The binder, a nanobody, covers a surface that is part greasy and part acidic. The target is a DUF448 domain-containing protein from Eubacteriales. One side of the surface is a strand, running through Ser26, Asn29, Val31 and Leu32 to a loop with Asp33, Val34, Ser35 and Leu38. The other is helical, where Glu72 and Glu79 flank Ile73, Ala76 and Met80. Such a surface should welcome hydrophobic side chains along the strand and positive charge near the glutamates. Every structure and every outcome below was computed, not measured.

Target sequence: MHIPKRMCIACRQMKQKSELIRIVKSGGNAVLDVSQKLSGRGAYICKSTECIDAAKKRRVLSKHFKTAVSDEIYDAAREMI

Starting nanobody, the first template: QVQLVESGGGLVQAGGSLRLSCVVSGSISGRTIAGWYRQAPGKQRELVAAIISDRTFPYVDSVKGRFTISKDNAKKTVYLQMNSLKPEDTADYFCNLQIIGPRGREVWGQGTQVTVSS

Predicted starting complex, target first:
Amino acid sequence: MHIPKRMCIACRQMKQKSELIRIVKSGGNAVLDVSQKLSGRGAYICKSTECIDAAKKRRVLSKHFKTAVSDEIYDAAREMI
Amino acid sequence: QVQLVESGGGLVQAGGSLRLSCVVSGSISGRTIAGWYRQAPGKQRELVAAIISDRTFPYVDSVKGRFTISKDNAKKTVYLQMNSLKPEDTADYFCNLQIIGPRGREVWGQGTQVTVSS
């Protein structure tokens, strides 16, 4: 059966949600969403060091959310792998 | 089971202060993100402040400089110090814990009401 897919903001490939880390914009700031249940506008990054490091270097979350995103968000995401 | 119990809410006049507490019970394995969220009637729940391990995340602009998140690891408690309270801070305040890992988990408290009168 079809399983929902989302695009990784770093590599731009469609992945199952279980292969992705969700970050949400909440209250004008970004936060990691480990359960993928938090309300708000989401962005997704593959559970891979390549995609997380590329996203961090290129500041893709800051561009997507139009707000500053702490490096701690990317570092916490690496622990989800 | 991991449980979160909030306390410290109440009625306070504008300009006043409150300190919210969130006591964490149960066994936790791995790094956590602790956060305080709030939800006013008819509005979406929004993040106020968060700590990942020992580092704080940026606060929402409207509470910047007024609210401070902290924790006491010995007491397994997360705090939200709320200063210079305004009527627009009136909301239910919820403690949230995210347990980081390949099978990340999330726990919410029951909430504590903060009402700021003018």
């Amino acid at each position: 059966m079809h399983i929902p897919k989302r695009m990784c903001i770093a590599c731009r490939q469609m992945k199952q949600k279980s292969e992705l880390i969700r970050i949400v914009k909440s209250g004008g700031n970004a936060v990691l969403d480990v359960s993928q249940k938090l309300s708000g506008r989401g962005a997704y990054i593959c559970k891979s060091t390549e995609c997380i490091d590329a996203a961090k270097k290129r500041r893709v979350l800051s561009k997507h959310f139009k707000t500053a995103v702490s490096d701690e968000i990317y570092d916490a995401a690496r622990e989800m792998i | 089971q991991v449980q979160l119990v909030e306390s410290g809410g109440g009625l306070v006049q504008a300009g006043g202060s409150l300190r919210l507490s969130c006591v964490v019970s149960g066994s936790i394995s791995g790094r956590t993100i602790a956060g305080w969220y709030r939800q006013a009637p008819g509005k979406q729940r929004e993040l106020v402040a968060a700590i990942i391990s020992d580092r704080t995340f940026p606060y929402v602009d409207s509470v910047k400089g007024r609210f401070t998140i902290s924790k006491d690891n010995a007491k397994k408690t997360v705090y939200l110090q709320m200063n210079s309270l305004k009527p627009e801070d009136t909301a239910d305040y919820f403690c949230n814990l995210q347990i980081i890992g390949p099978r990340g988990r999330e726990v919410w408290g029951q909430g504590t009401q903060v009402t700021v009168s003018s």

Residues are numbered sequentially along each chain. In the starting model, the binder's Arg31 (CDR1) formed a salt bridge with Glu79, its Leu47 (framework) lay against Ser26 and Val31, and its CDR3 ran between strand and helix.

## Variant 1: Arg105Tyr

This mutation sat in CDR3, where Arg105 made only light contact with the target's Val34. The variant was predicted to stabilize the complex, and it became the template. Tyr105 touched Val34 just as lightly, while the neighboring Ile100 gained contact with Ala76. An aromatic ring probably suits this greasy edge better than a charged chain, though the direct contacts hardly show it.

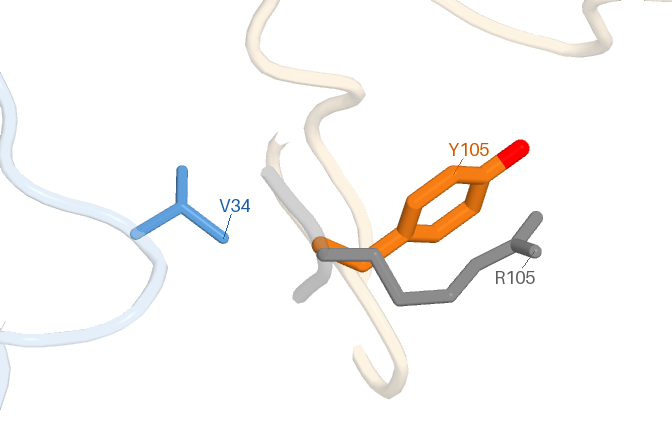
Close-up of Arg105Tyr beside the target's Val34, with the old side chain gray, the new one orange and the target blue. Here and below, any dashes link polar atoms that lie close in one sampled model; some don't hold up in repeat predictions, and the text doesn't count them.

## Variant 2: Ile100Arg and Gly101Ile

Both mutations fell in CDR3. Ile100 lay against Leu32, Ala76, Glu79 and Met80 of the target; Gly101 brushed Glu79 and Met80. The pair was predicted to destabilize the complex severely, so the template stood. The modelled pose was too uncertain for its new contacts to be read. One likely problem is a charged arginine placed among hydrophobic residues, but the pair was not separated.

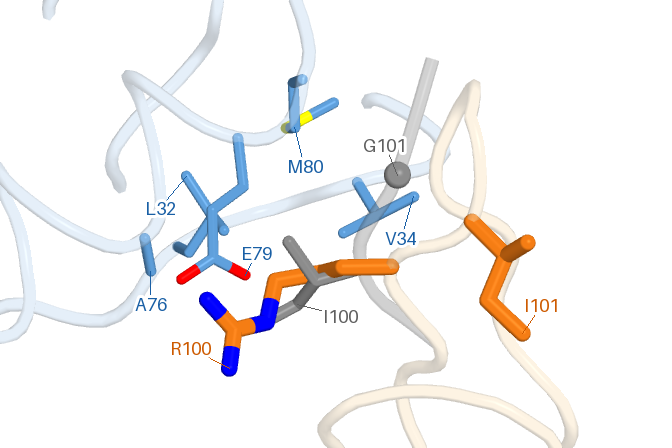
Ile100Arg and Gly101Ile, laid onto the earlier design's pose, near the target's Leu32, Val34, Ala76, Glu79 and Met80.

## Variant 3: Ile99Val and Gly101Arg

In the template, Ile99 touched Val34 lightly and Gly101 grazed Glu79 and Met80. This variant ranked lower, and the template was kept. Val99 behaved much like Ile99. Arg101 lay against Glu79 and its side chain hydrogen-bonded to that residue's backbone, while Arg31 gained contact with Ala76. However, Ile100 lost Leu32 and Ala76, and Pro102 lost Ile81. The new polar contact probably did not repay the lost hydrophobic ones.

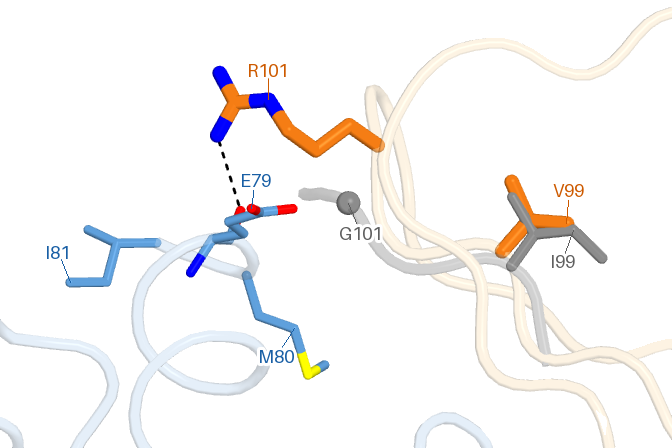
Close-up of Gly101Arg and Ile99Val near the target's Glu79, Met80 and Ile81.

## Variant 4: Tyr59Val and Pro102Gln

Tyr59, at the end of CDR2, had light contact with Asn29, and Pro102 in CDR3 rested on Ile81. By the model, the double variant was much less likely to bind, and the template was unchanged. Yet Val59 gained a backbone hydrogen bond to Asn29, and Gln102 still rested on Ile81. These contacts do not explain so large a drop.

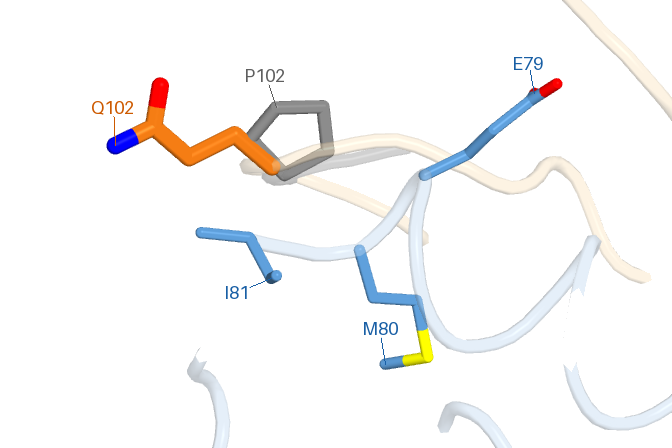
Close-up of Pro102Gln near the target's Glu79, Met80 and Ile81.

## Variant 5: Phe57Thr and Glu106Asp

Phe57 in CDR2 lay against Val31 and Ile73. Glu106 in CDR3 hydrogen-bonded to Ser35 and lay against it. The two mutations together were expected neither to help nor to hurt, and were not carried forward. Thr57 made no steady contact, Asp106 kept the hydrogen bond to Ser35, and Arg31 gained contact with Ala76. Threonine is probably too small to replace the phenylalanine's contacts, but the model attached little overall cost to the exchange.

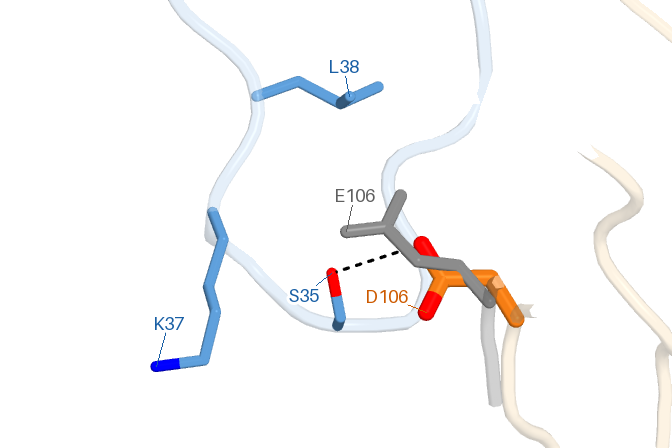
Close-up of Glu106Asp near the target's Ser35, Lys37 and Leu38.

## Variant 6: Glu106Asp

Here the aspartate was tried alone, again replacing a glutamate that hydrogen-bonded to Ser35 and lay against it. The variant ranked level with the template, which stayed in place. Asp106 held the hydrogen bond but not the broader contact. Elsewhere, Arg31 reached Ala76 and Phe57 reached Asn29, while Ile100 lost Leu32. Both residues are acids, which probably explains why the shorter one could stand in for the longer.

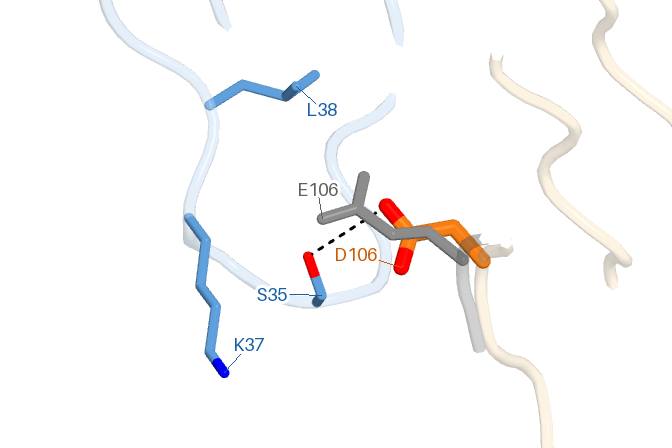
Close-up of the single mutation Glu106Asp near the target's Ser35, Lys37 and Leu38.

## Variant 7: Pro58Ile and Gly104Ala

Pro58 in CDR2 made a backbone hydrogen bond to Asn29, and Gly104 in CDR3 only brushed Val34. Together the mutations were predicted to stabilize the complex, and both entered the template. Ile58 now lay against Asn29 without the listed hydrogen bond, and Ala104 rested on Val34 and Met80. Ser53 and Thr56 each gained a hydrogen bond to Glu72, and Arg31 met Ala76, although Ile33 and Ile100 both lost Leu32. The added hydrophobic surface probably helped, but the pair cannot be divided.

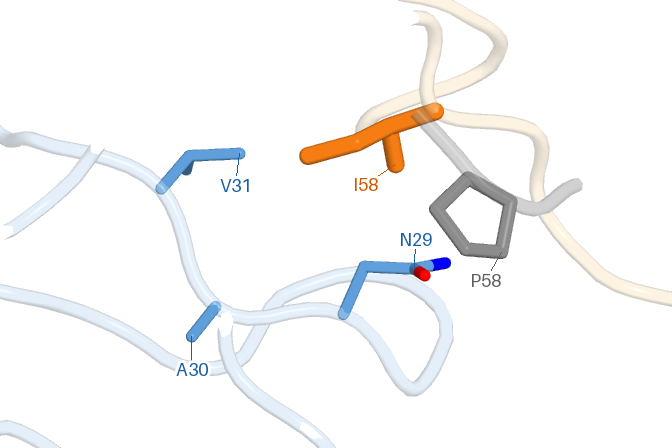
Close-up of Pro58Ile near the target's Asn29, Ala30 and Val31.

## Variant 8: Ile58Asn and Tyr59Phe

In the new template, Ile58 lay against Asn29, and Tyr59 made a backbone hydrogen bond to the same residue. The variant was expected to hurt binding, and the template held. Asn58 made its own backbone hydrogen bond to Asn29, and Phe59 spread over Ser26, Asn29 and Val31. Ile33 regained Leu32, Arg55 hydrogen-bonded to Ser70, and Phe57 met Asn29. Against these gains, Leu47 lost its backbone hydrogen bond to Ser26 and its contact there, and Gln44 lost Ser39. Those framework losses may have outweighed the gains.

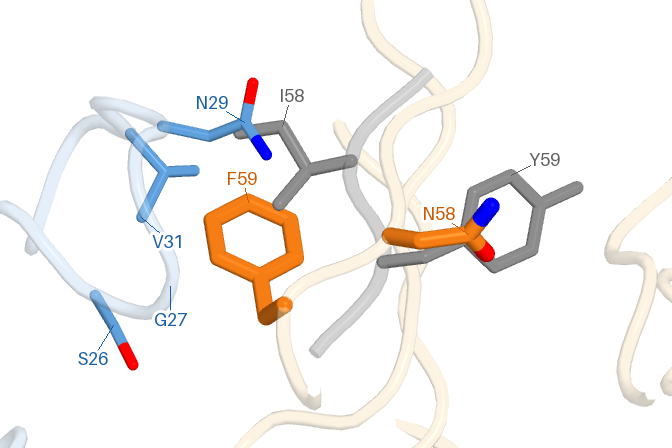
Tyr59Phe and Ile58Asn, with the old binder laid onto the new pose, near the target's Ser26, Gly27, Asn29 and Val31.

## Variant 9: Ile52Leu and Glu106Arg

Ile52 in CDR2 lay against Glu72 and Ile73. Glu106 hydrogen-bonded to Ser35 and touched Val34, but sat close to Asp33, which is also acidic. The model ranked this variant far lower, leaving the template as it was. No trustworthy pose emerged, so the new contacts are unknown. Charge alone does not account for the result, since arginine should have been more compatible with Asp33.

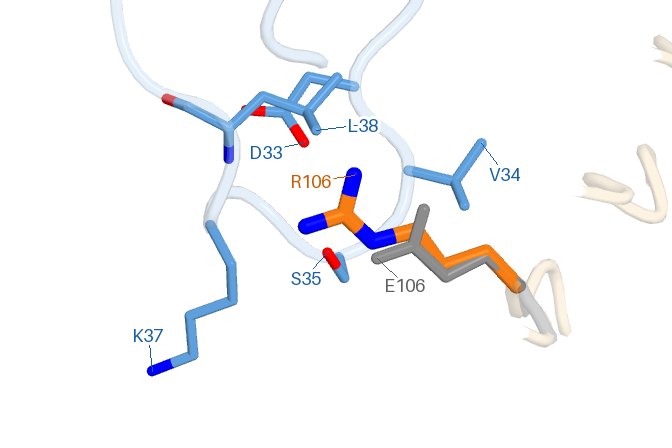
Glu106Arg, laid onto the earlier design's pose, near the target's Asp33, Val34, Ser35, Lys37 and Leu38.

## Variant 10: Tyr59Ile and Glu106Asp

Tyr59 supplied a backbone hydrogen bond to Asn29; Glu106 held Ser35 and Val34 while crowding Asp33. With both replaced, the complex was predicted to be more stable, and the two mutations joined the template. Ile59 touched Asn29 only lightly. Asp106 kept the Ser35 hydrogen bond and the Val34 contact, and the close approach to Asp33 was no longer seen. Reduced repulsion between acids may have contributed, but aspartate alone had made no difference in the earlier template.

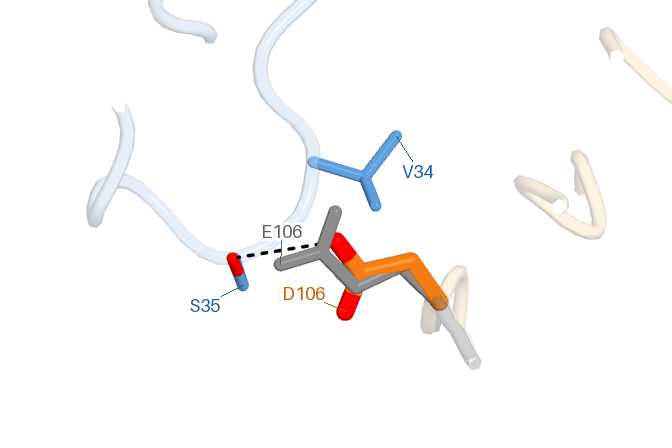
Close-up of Glu106Asp near the target's Val34 and Ser35.

## Variant 11: Arg55Asp and Ile58Leu

Arg55 in CDR2 had no steady partner on the target, while Ile58 lay against Asn29. The variant was predicted to leave stability about the same, so the template was retained. Asp55 also lacked a steady contact, Leu58 still met Asn29, and Arg31 gained a salt bridge with Glu72. Leucine and isoleucine are alike in size and greasiness, which probably made that exchange easy.

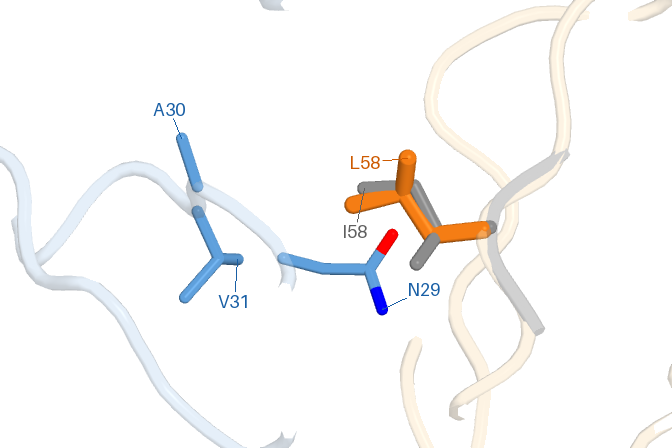
Close-up of Ile58Leu near the target's Asn29, Ala30 and Val31.

## Variant 12: Ile52Tyr and Ile100Leu

Ile52 lay against Glu72 and Ile73, and Ile100 against Ala76 and Glu79. These mutations were expected to make little difference, and the template did not change. Tyr52 met Glu72 and Ala76; Leu100 kept its partners and added Leu32. Arg31 gained a salt bridge with Glu72, but Ser53 and Thr56 lost their hydrogen bonds to that residue. Gains and losses may simply have balanced.

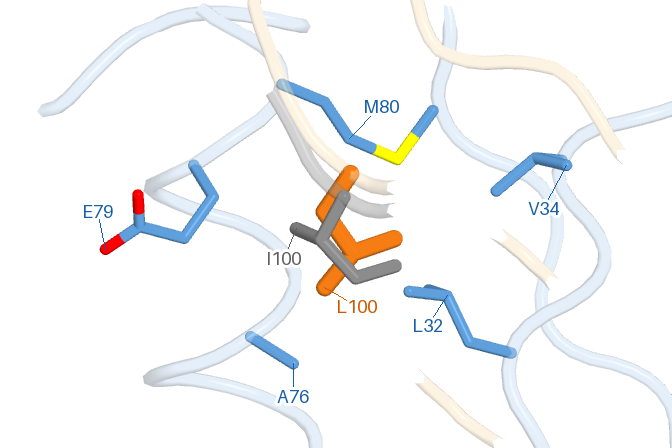
Close-up of Ile100Leu near the target's Leu32, Val34, Ala76, Glu79 and Met80.

## Variant 13: Tyr105Gly

This single mutation removed the tyrosine that lightly touched Val34. The variant was less likely to bind, by the model, and the template kept its tyrosine. Gly105 made the same light contact, so the contacts do not explain the drop. The loss of the aromatic side chain is the likeliest cause.

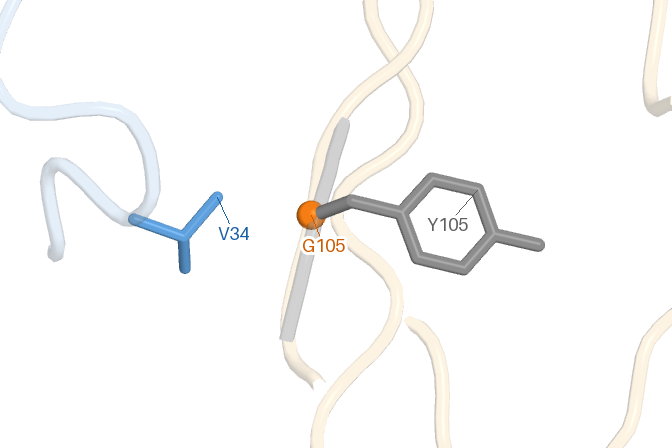
Close-up of Tyr105Gly beside the target's Val34.

## Variant 14: Ile33Ser and Gly101Thr

Ile33 in CDR1 lightly touched Leu32 and Ala76, and Gly101 did the same with Glu79 and Met80. The pair was predicted to destabilize the complex, and the template remained. Ser33 had no steady contact, whereas Thr101 lay against Glu79. Arg31 gained a salt bridge with Glu72, but Ala104 lost Val34 and Gln98 lost Leu32. A small polar serine probably suits this hydrophobic spot poorly.

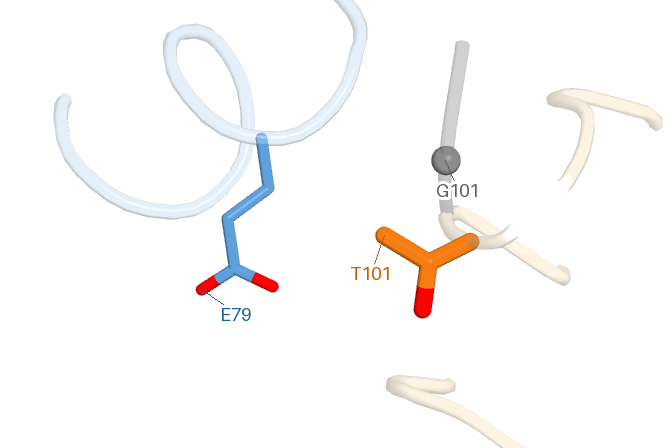
Close-up of Gly101Thr beside the target's Glu79.

## Variant 15: Gly101Glu and Asp106Tyr

Gly101 brushed Glu79 and Met80, while Asp106 hydrogen-bonded to Ser35 and touched Val34. This variant ranked far below the template, which was kept. Its pose was too uncertain to show new contacts. A glutamate placed near Glu79 would probably be repelled, though the tyrosine may also have done harm.

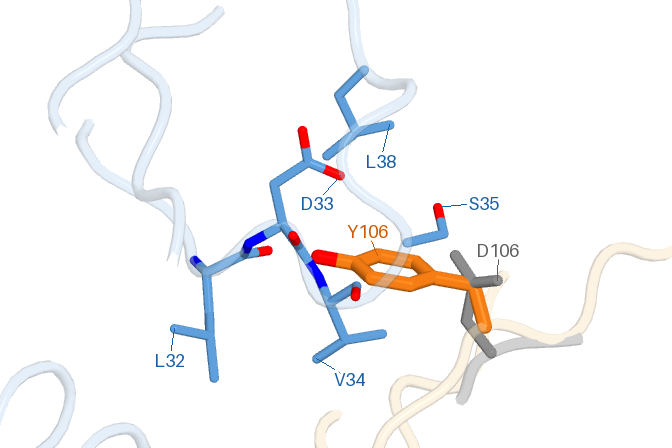
Asp106Tyr, laid onto the earlier design's pose, near the target's Leu32, Asp33, Val34, Ser35 and Leu38.

## Variant 16: Arg31Phe and Gly101Trp

Arg31 formed a salt bridge with Glu79, a side-chain hydrogen bond to the backbone of Glu72, and contact with Ala76. Gly101 lightly touched Glu79 and Met80. The double change was predicted to be strongly destabilizing, and the template stayed. Phe31 still lay against Ala76 and Glu79, and Trp101 touched Glu79 lightly. The likely cost was the loss of arginine's positive charge beside the acidic helix, though tryptophan's part is unknown.

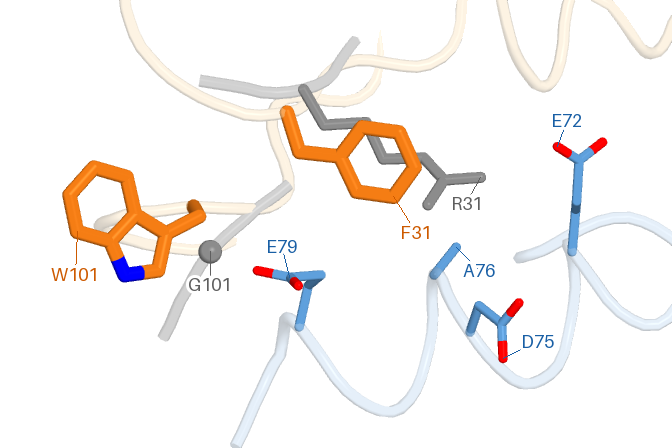
Close-up of Arg31Phe and Gly101Trp near the target's Glu72, Asp75, Ala76 and Glu79.

## Variant 17: Gly101Ala and Asp106His

Gly101 again had light contact with Glu79 and Met80, and Asp106 held Ser35 by a hydrogen bond while touching Val34. The variant was expected to hurt binding badly, so the template was left intact. Ala101 touched Glu79 lightly. His106 lay against Val34 and Ser35 without the hydrogen bond, and Gln98 lost its contact with Leu32. Losing the acid's polar link to Ser35 may be part of the reason.

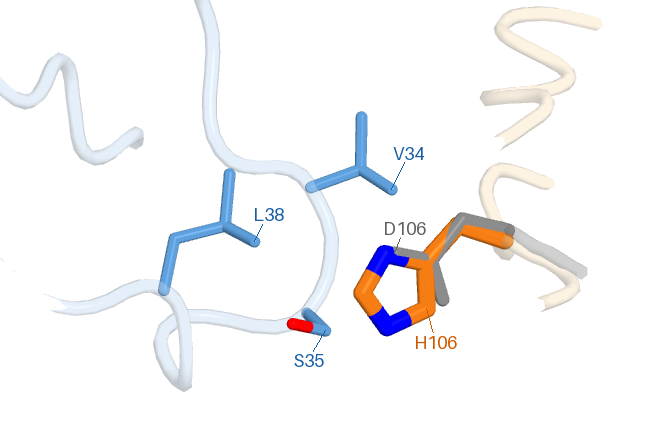
Close-up of Asp106His near the target's Val34, Ser35 and Leu38.

## The final design

The best design overall was the template set by variant 10. It carries Arg105Tyr, Pro58Ile, Gly104Ala, Tyr59Ile and Glu106Asp, and ranks far higher than the starting nanobody, by the model.

Final nanobody: QVQLVESGGGLVQAGGSLRLSCVVSGSISGRTIAGWYRQAPGKQRELVAAIISDRTFIIVDSVKGRFTISKDNAKKTVYLQMNSLKPEDTADYFCNLQIIGPRAYDVWGQGTQVTVSS

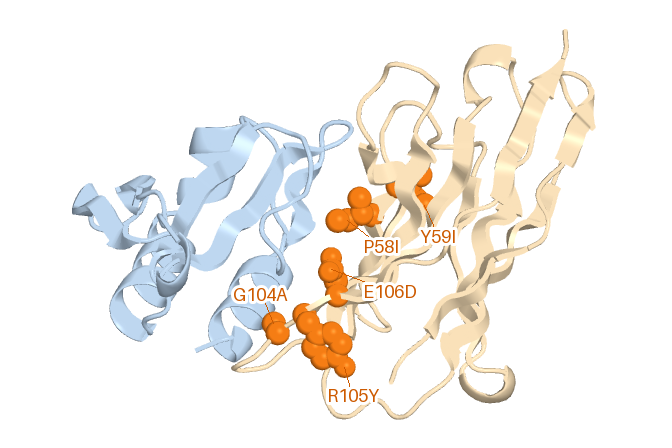
The whole final complex, with the target pale blue, the binder pale orange and the side chains that differ from the start shown as orange spheres.

## What this target wants from a binder

The predictions favor a positive charge at binder position 31, facing Glu72 and Glu79, although its only replacement came with a second mutation. Position 106 favors a short acid that can hydrogen-bond to Ser35: arginine, tyrosine and histidine all appeared in pairs that fell sharply.

Position 105 gives the clearest lesson, because it was tested alone both times: tyrosine was favored over both arginine and glycine. Hydrophobic side chains appear to suit positions 33, 58 and 100, where leucine could replace isoleucine at 58 and 100 without apparent loss. Alanine at 104 looks useful, but it was tested only alongside Pro58Ile. Position 59 offers no simple rule, since isoleucine was in a favored pair while valine and phenylalanine were in disfavored ones.

Gly101 is best left alone. Six different replacements all came in losing pairs, though none was tested by itself. The framework residues Tyr37 and Trp108 against Leu38, and Leu47 against Ser26 and Val31, were never mutated but seem worth preserving. Above all, the predictions advise against adding negative charge near Glu79 or burying charge among the hydrophobic residues.